Antibody Fv mutants against the Methanoregula DUF2769 domain-containing protein

Target sequence: MMKPDTTKVEDSDANVQTCMKYCGSCPSYRQNALSRYEPGWLFCSRGTSAAPRMKEAGCFCPACELFARHSLVIGHFCERH

Starting Fv, with heavy (HC) and light (LC) chains each numbered sequentially: VH: QVQLVQSGAEVKKPGSSVKVSCKASGGTLSDYFVSWVRQAPGQGLEWMGWILAIGGITNYAQKFQGRVIITADESSNTAYMELNSLKSEDTAVYYCAKLNTYYSRRNPNSLTLSLDIWGQGTMVTVSS VL: DIVLTQTPLSLPVSLGDQASISCRSSQSVVYFYGYPYLHWYLQKPGQSPKLLIYKVSNRYSGVPDRFSGSGSGTDFTLKISRVEAEDLGVYFCSQVGLRWIVTFGAGTKLELK

Here is the predicted structure of the unmutated complex.
């Protein structure tokens, strides 16, 4: 399966704070202005962004604390698959 | 091509601090994870930490936690490594290196996470 | 914490010899997207380290085909089919793991007999 697994990360305020530290710097997040759409954060729990016509630019999910803590394997959670 | 040019050699006394610079050219520093690696004379390579410049996000090796501060200045396209409370065993060549983090979702095999571009090194000598 | 153990620490050779350097990892180096993030660097005398081999067996741009990497699990090998003078120096294995923490082996000095 090519789709990221969004069932491993709890949708909590603590996890949102961690996500805000990393995702705000991510190229795909910045270049697609993902702050303007839902979900605004924590795509590894909440699923893909509603942003139209997302352009892939880069993904730093593998460097994130949540990625390591939850043994995630693939990134690009914000992007449609 | 991307090049990393470091500041010149320094001689320091024990207890002082040193701040080494690493200027990127041929690309924007904000797009890079910059690692710092040191090498004491006749010894191996020792990773100190990295910074993602655009967010100021850092990760330090446990050995250096509390003594190292890695920063970046996007406007000058320069990363910095500051090491405090210097001891004689901190005498080493200090390198900056770019971590290769580019990959696409269609070709995840292109993700290497290798240190593909290195600065020339900065000799820091700590002596009384 | 992951530990990389290189053997030998010193490898005396004659020019034209085949050389083989081992790197053993204390745990798997397979991480993101199921790939092994184990690399080899060469540091020639007086120079910065340079990338030779990434992800076990892939030669970096400009690296001659006399260099080859292999291995699986926790055991990895760098081979040089015919040593040339320009190959002398210290070889480091390295891996990058969770949170992109970087680890190096202690190095193997390839030197003339």

All structures and binding outcomes here came from computed models of the complex, not from measurements.

1. HC S114V + LC R99G + LC V102I was predicted to bind far more weakly than the starting parent. LC Arg99 had hydrogen-bonded to target Tyr22, formed a salt bridge with Glu65 and packed against Ala68, while the other two positions made no steady contact. The mutant could not be placed reliably. Losing arginine's reach and charge is a plausible cause, though it was not isolated.

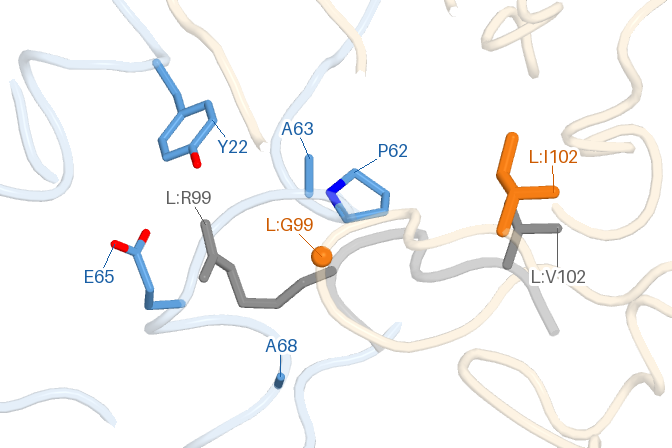
LC R99G and V102I (old side chains gray, new ones orange), with target Tyr22, Glu65 and Ala68 in blue. Only one of the repeated predictions is pictured each time, with dashes for its possible hydrogen bonds; the text follows the consensus of the predictions, so the two can differ.

2. HC I57V left predicted affinity about unchanged and was not kept. Valine lay against target Lys21 and Tyr22 as isoleucine had, suggesting that the extra methyl group was dispensable.

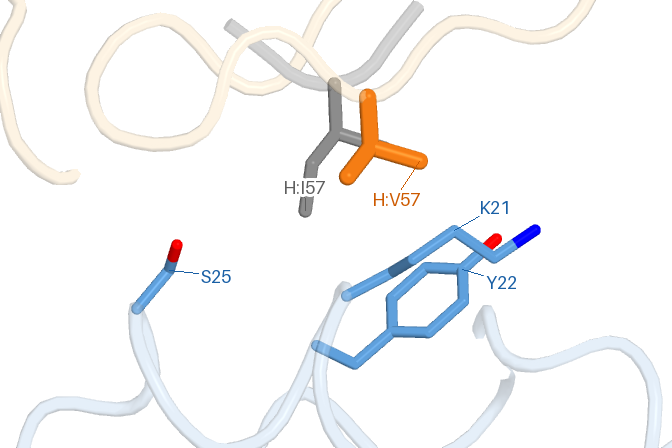
HC I57V with target Lys21, Tyr22 and Ser25.

3. HC Y103V + LC Y33K ranked lower than the parent. The pose shifted, and HC residue 103 left target Cys59 and His76 for Pro27. LC Lys33 formed a salt bridge with target Glu56 but gave up the tyrosine's hydrogen bonds to the Val73 and Gly75 backbone. The new charge pair apparently could not replace the lost contacts.

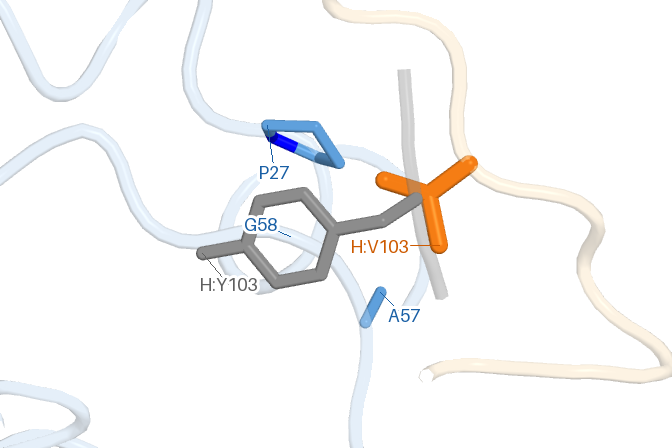
HC Y103V with target Pro27, Ala57 and Gly58, the old binder overlaid on the new pose.

4. HC I57V + LC Y31E + LC L98A ranked about level with the parent, which was retained. HC Val57 still met target Lys21 and Tyr22, LC residue 31 had no steady partner either way, and LC residue 98 only grazed target Ala68. Elsewhere, gains at HC Leu52 and Tyr103 may have offset losses at LC Phe32 and Tyr33.

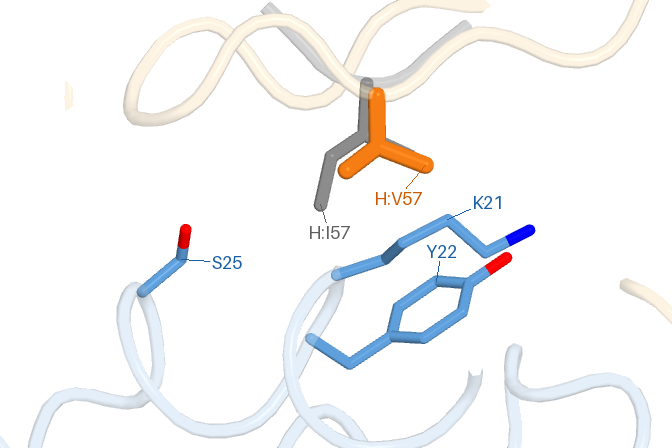
HC I57V beside target Lys21, Tyr22 and Ser25.

5. HC G55E was predicted to impair binding. The CDR-H2 glycine had only brushed target Ser25, and the mutant gave no dependable pose, so the contacts did not explain the drop.

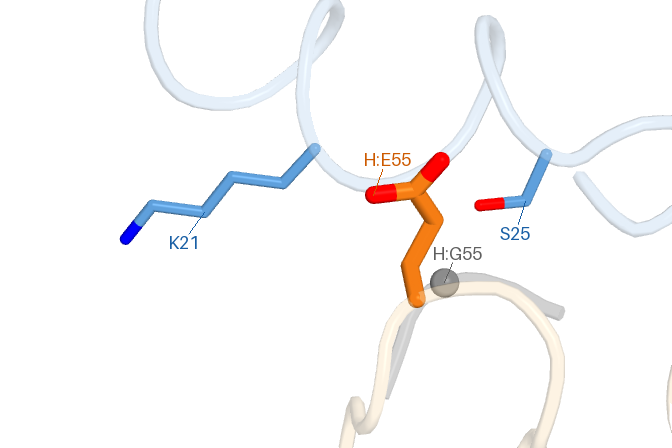
HC G55E with target Lys21 and Ser25.

6. With HC F33I + HC L52M + HC T101R, predicted affinity fell sharply. All three original residues touched target Phe60, HC Thr101 only lightly, and HC Phe33 also met target Ala63. The new binding mode was uncertain. Reshaping this hydrophobic cluster while adding a charge may have spoiled the fit around the ring.

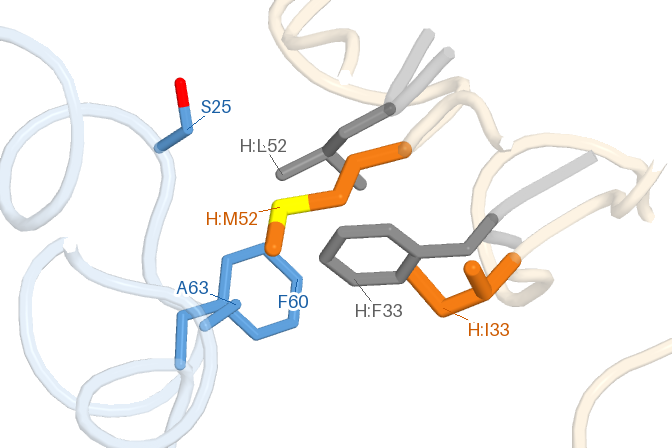
HC F33I and L52M with target Ser25, Phe60 and Ala63.

7. HC F33P + HC G55E + LC Y31E ranked higher and became the parent. HC Pro33 kept the contact with target Phe60 but not Ala63, HC Glu55 packed against target Ser25 and bonded to it through its own backbone, and LC Glu31 grazed target Val73. HC Thr101 gained a backbone hydrogen bond with target Cys59, although LC Arg99 lost its salt bridge. Since G55E alone had ranked lower, the gain seemed to need at least one of its companions.

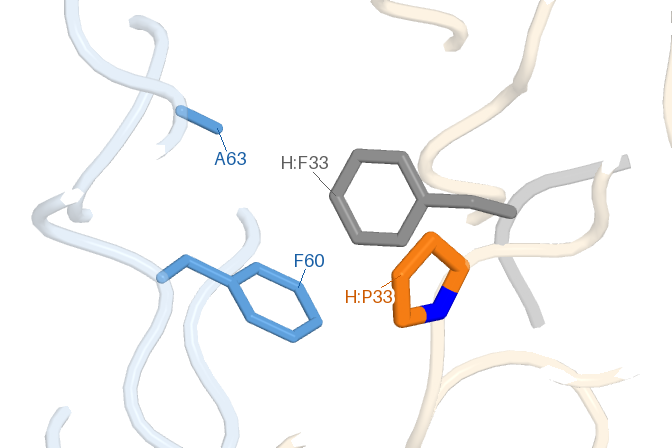
HC F33P with target Phe60 and Ala63.

8. HC R106K + LC F32I + LC R99Y ranked far below the new parent. LC Arg99 had hydrogen-bonded to target Tyr22 and the backbone of Pro62 and Ala63, LC Phe32 had rested on target Phe67, and HC Arg106 had skimmed target Glu56. No trustworthy pose emerged, and the three effects could not be separated.

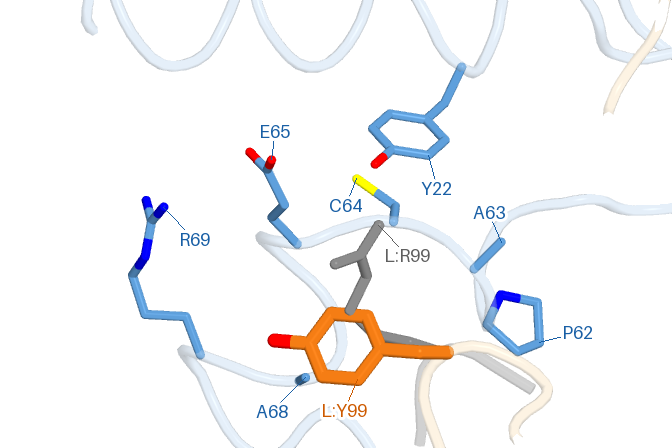
LC R99Y with target Tyr22, Pro62, Ala63 and Glu65.

9. HC Y32N + HC E55R was predicted to bind much more weakly. HC Tyr32 had scarcely reached target Phe60, whereas HC Glu55 had sat against target Ser25. Arginine might be repelled by nearby target Lys21, but the pose was unresolved and losing the tyrosine could matter as much.

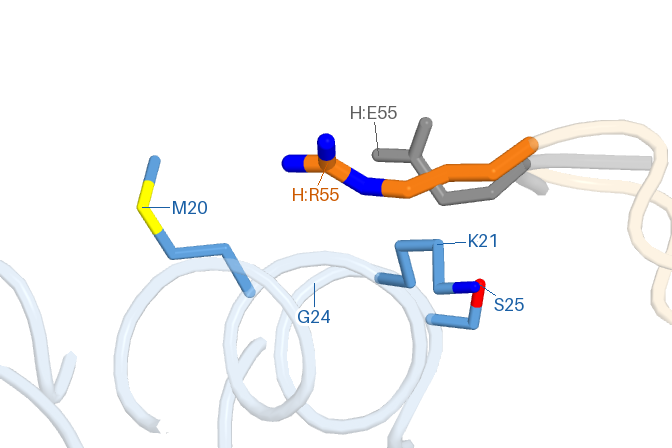
HC E55R with target Met20, Lys21, Gly24 and Ser25.

10. HC Y32A + HC I57E sent predicted affinity steeply down. HC Ile57 had packed against target Lys21 and Tyr22, where a carboxylate may be a poor substitute for a nonpolar side chain. However, the model did not settle on a pose, and the HC Tyr32 ring had again been removed.

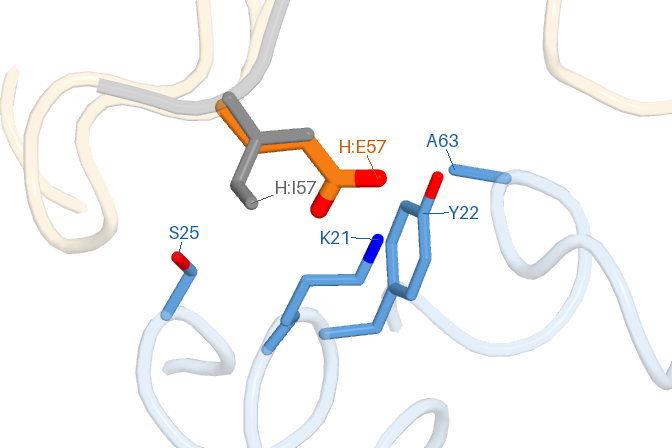
HC I57E overlaid on the parent's pose, with target Lys21, Tyr22 and Ser25.

11. LC R99W was predicted to impair binding severely. The arginine had lain against target Glu65 and Ala68 while bonding to Tyr22, Pro62 and Ala63, and the mutant could not be docked with confidence. This single mutation suggested that a rigid, neutral ring could not stand in for a flexible, positive hydrogen-bond donor here.

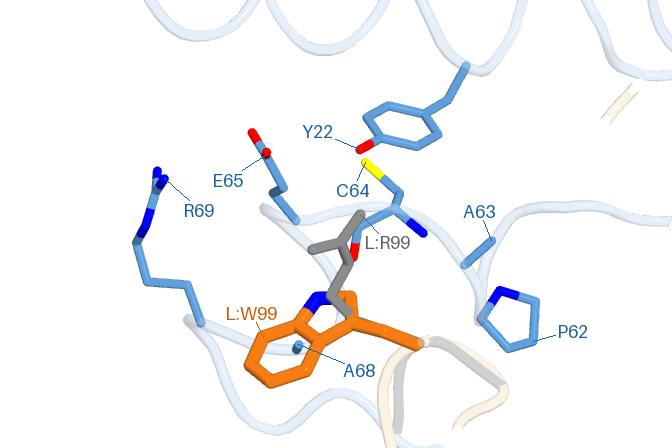
LC R99W overlaid on the parent's pose, with target Tyr22, Ala63, Glu65 and Ala68.

12. HC R105V was predicted to bind far more tightly and was carried forward. In the parent, this CDR-H3 arginine had hydrogen-bonded to target Glu56 and the Arg80 backbone while lying against Arg80. Valine packed against target Glu79 and His81 instead, and HC Tyr103 gained a backbone hydrogen bond with target Ala57. Separating like charges and shortening the side chain may have let the loop seat better.

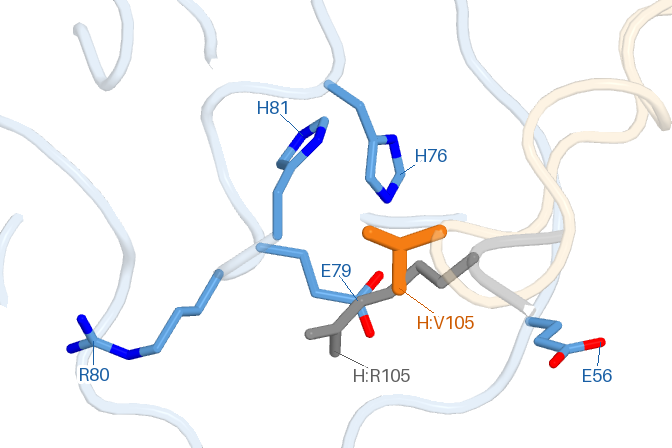
HC R105V with target Glu56, Glu79, Arg80 and His81.

13. Predicted affinity rose with LC W100F, which joined the parent. Phenylalanine covered target Phe60, Pro62 and Ala63 just as tryptophan had. HC Leu52 and Glu55 gained contacts with target Tyr22 and Ser25, respectively, so the smaller ring perhaps allowed CDR-H2 to settle closer.

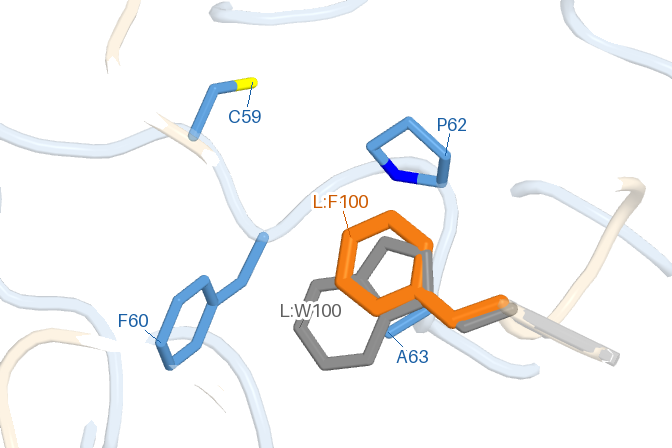
LC W100F with target Phe60, Pro62 and Ala63.

14. HC I57V + HC Y102F was predicted to improve binding, and both mutations were kept. HC Val57 retained target Lys21 and Tyr22. HC Phe102 lost the tyrosine's hydrogen bond to target Glu56 but packed against both Glu56 and Ala57, and LC Phe32 and Tyr33 widened their contacts. I57V had been neutral on an earlier parent, but Y102F was never tested alone, so the source of the gain remained open.

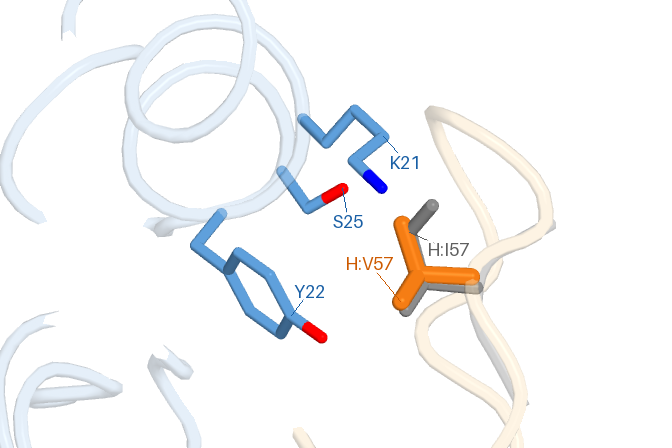
HC I57V near target Lys21, Tyr22 and Ser25.

15. HC E55S + HC F102G + HC V105R ranked far lower. HC Ser55 added hydrogen bonds to target Lys21 and Ser25, and HC Arg105 traded packing against target His76, Glu79 and His81 for a salt bridge with Glu56. HC Gly102 hardly reached the target, and HC Tyr103 lost its bond to target Ala57. The added polar contacts seemed unable to compensate for poorer CDR-H3 packing.

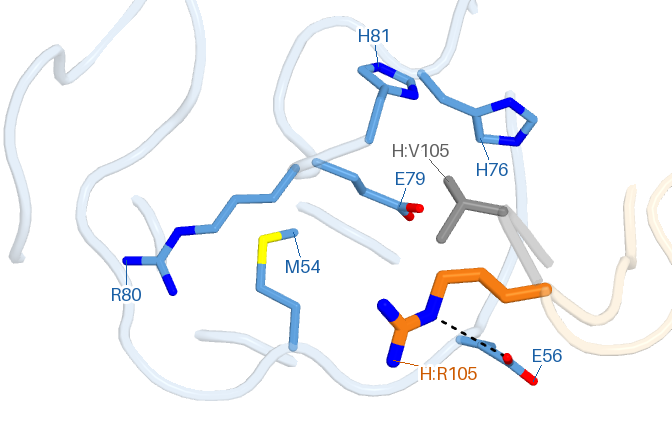
HC V105R with target Glu56, His76, Glu79 and His81.

16. For HC D31P + HC Y32R + HC Y103S, predicted affinity fell a long way. HC Pro31 touched target Pro27 but lacked the aspartate's salt bridge to Arg30 and hydrogen bond to Gln31. HC Arg32 found no steady partner. HC Ser103 replaced ring packing against target Cys59 and His76 with hydrogen bonds. Any of the three could have contributed.

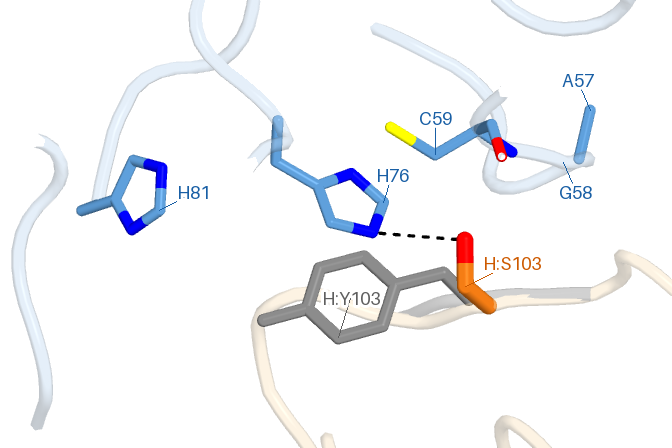
HC Y103S with target Ala57, Cys59 and His76.

17. LC L98I made little difference to predicted binding and was not adopted. Isoleucine kept the leucine's contact with target Ala68 but not Phe67, suggesting some tolerance of shape at this CDR-L3 position.

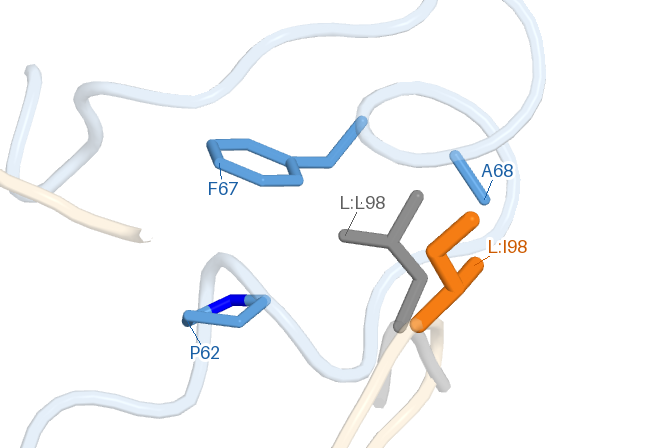
LC L98I with target Pro62, Phe67 and Ala68.

The best design overall was mutant 14, which ranked far above the start and had a confidently predicted interface. It carried HC F33P + G55E + I57V + Y102F + R105V and LC Y31E + W100F.

Final Fv: VH: QVQLVQSGAEVKKPGSSVKVSCKASGGTLSDYPVSWVRQAPGQGLEWMGWILAIEGVTNYAQKFQGRVIITADESSNTAYMELNSLKSEDTAVYYCAKLNTFYSVRNPNSLTLSLDIWGQGTMVTVSS VL: DIVLTQTPLSLPVSLGDQASISCRSSQSVVEFYGYPYLHWYLQKPGQSPKLLIYKVSNRYSGVPDRFSGSGSGTDFTLKISRVEAEDLGVYFCSQVGLRFIVTFGAGTKLELK

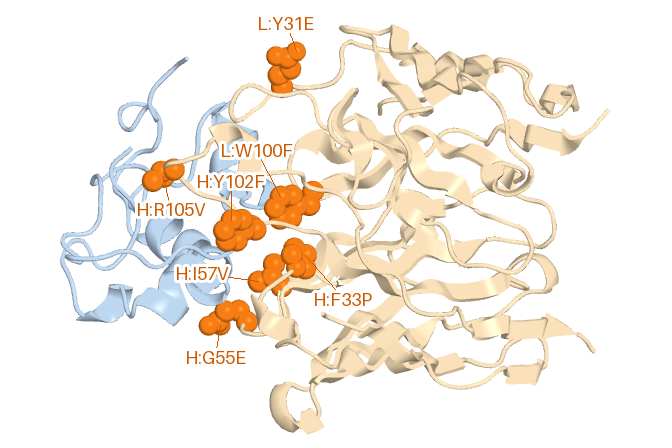
The final complex, with the target pale blue, the binder pale orange and side chains that differ from the start as orange spheres.

The predictions favored nonpolar packing around target Phe60, Pro62, Ala63 and Phe67, supplied by HC Pro33 and Leu52 and by LC Phe32, Tyr33 and Phe100. Single mutations gave the clearest preferences: arginine over tryptophan at LC 99, beside target Tyr22 and Glu65; phenylalanine over tryptophan at LC 100; and compact valine over arginine at HC 105. Either isoleucine or valine suited HC 57.

With less certainty, the models favored aromatic rings at HC 102 and 103, CDR-H3 backbone pairing with target Ala57 and Cys59, and an acid at HC 31 facing target Arg30. Glutamate at HC 55 was favored only in combination. The predictions disfavored combinations that removed HC Tyr32, put a charge at HC 57 or 101, or exchanged aromatic packing for extra hydrogen bonds and salt bridges.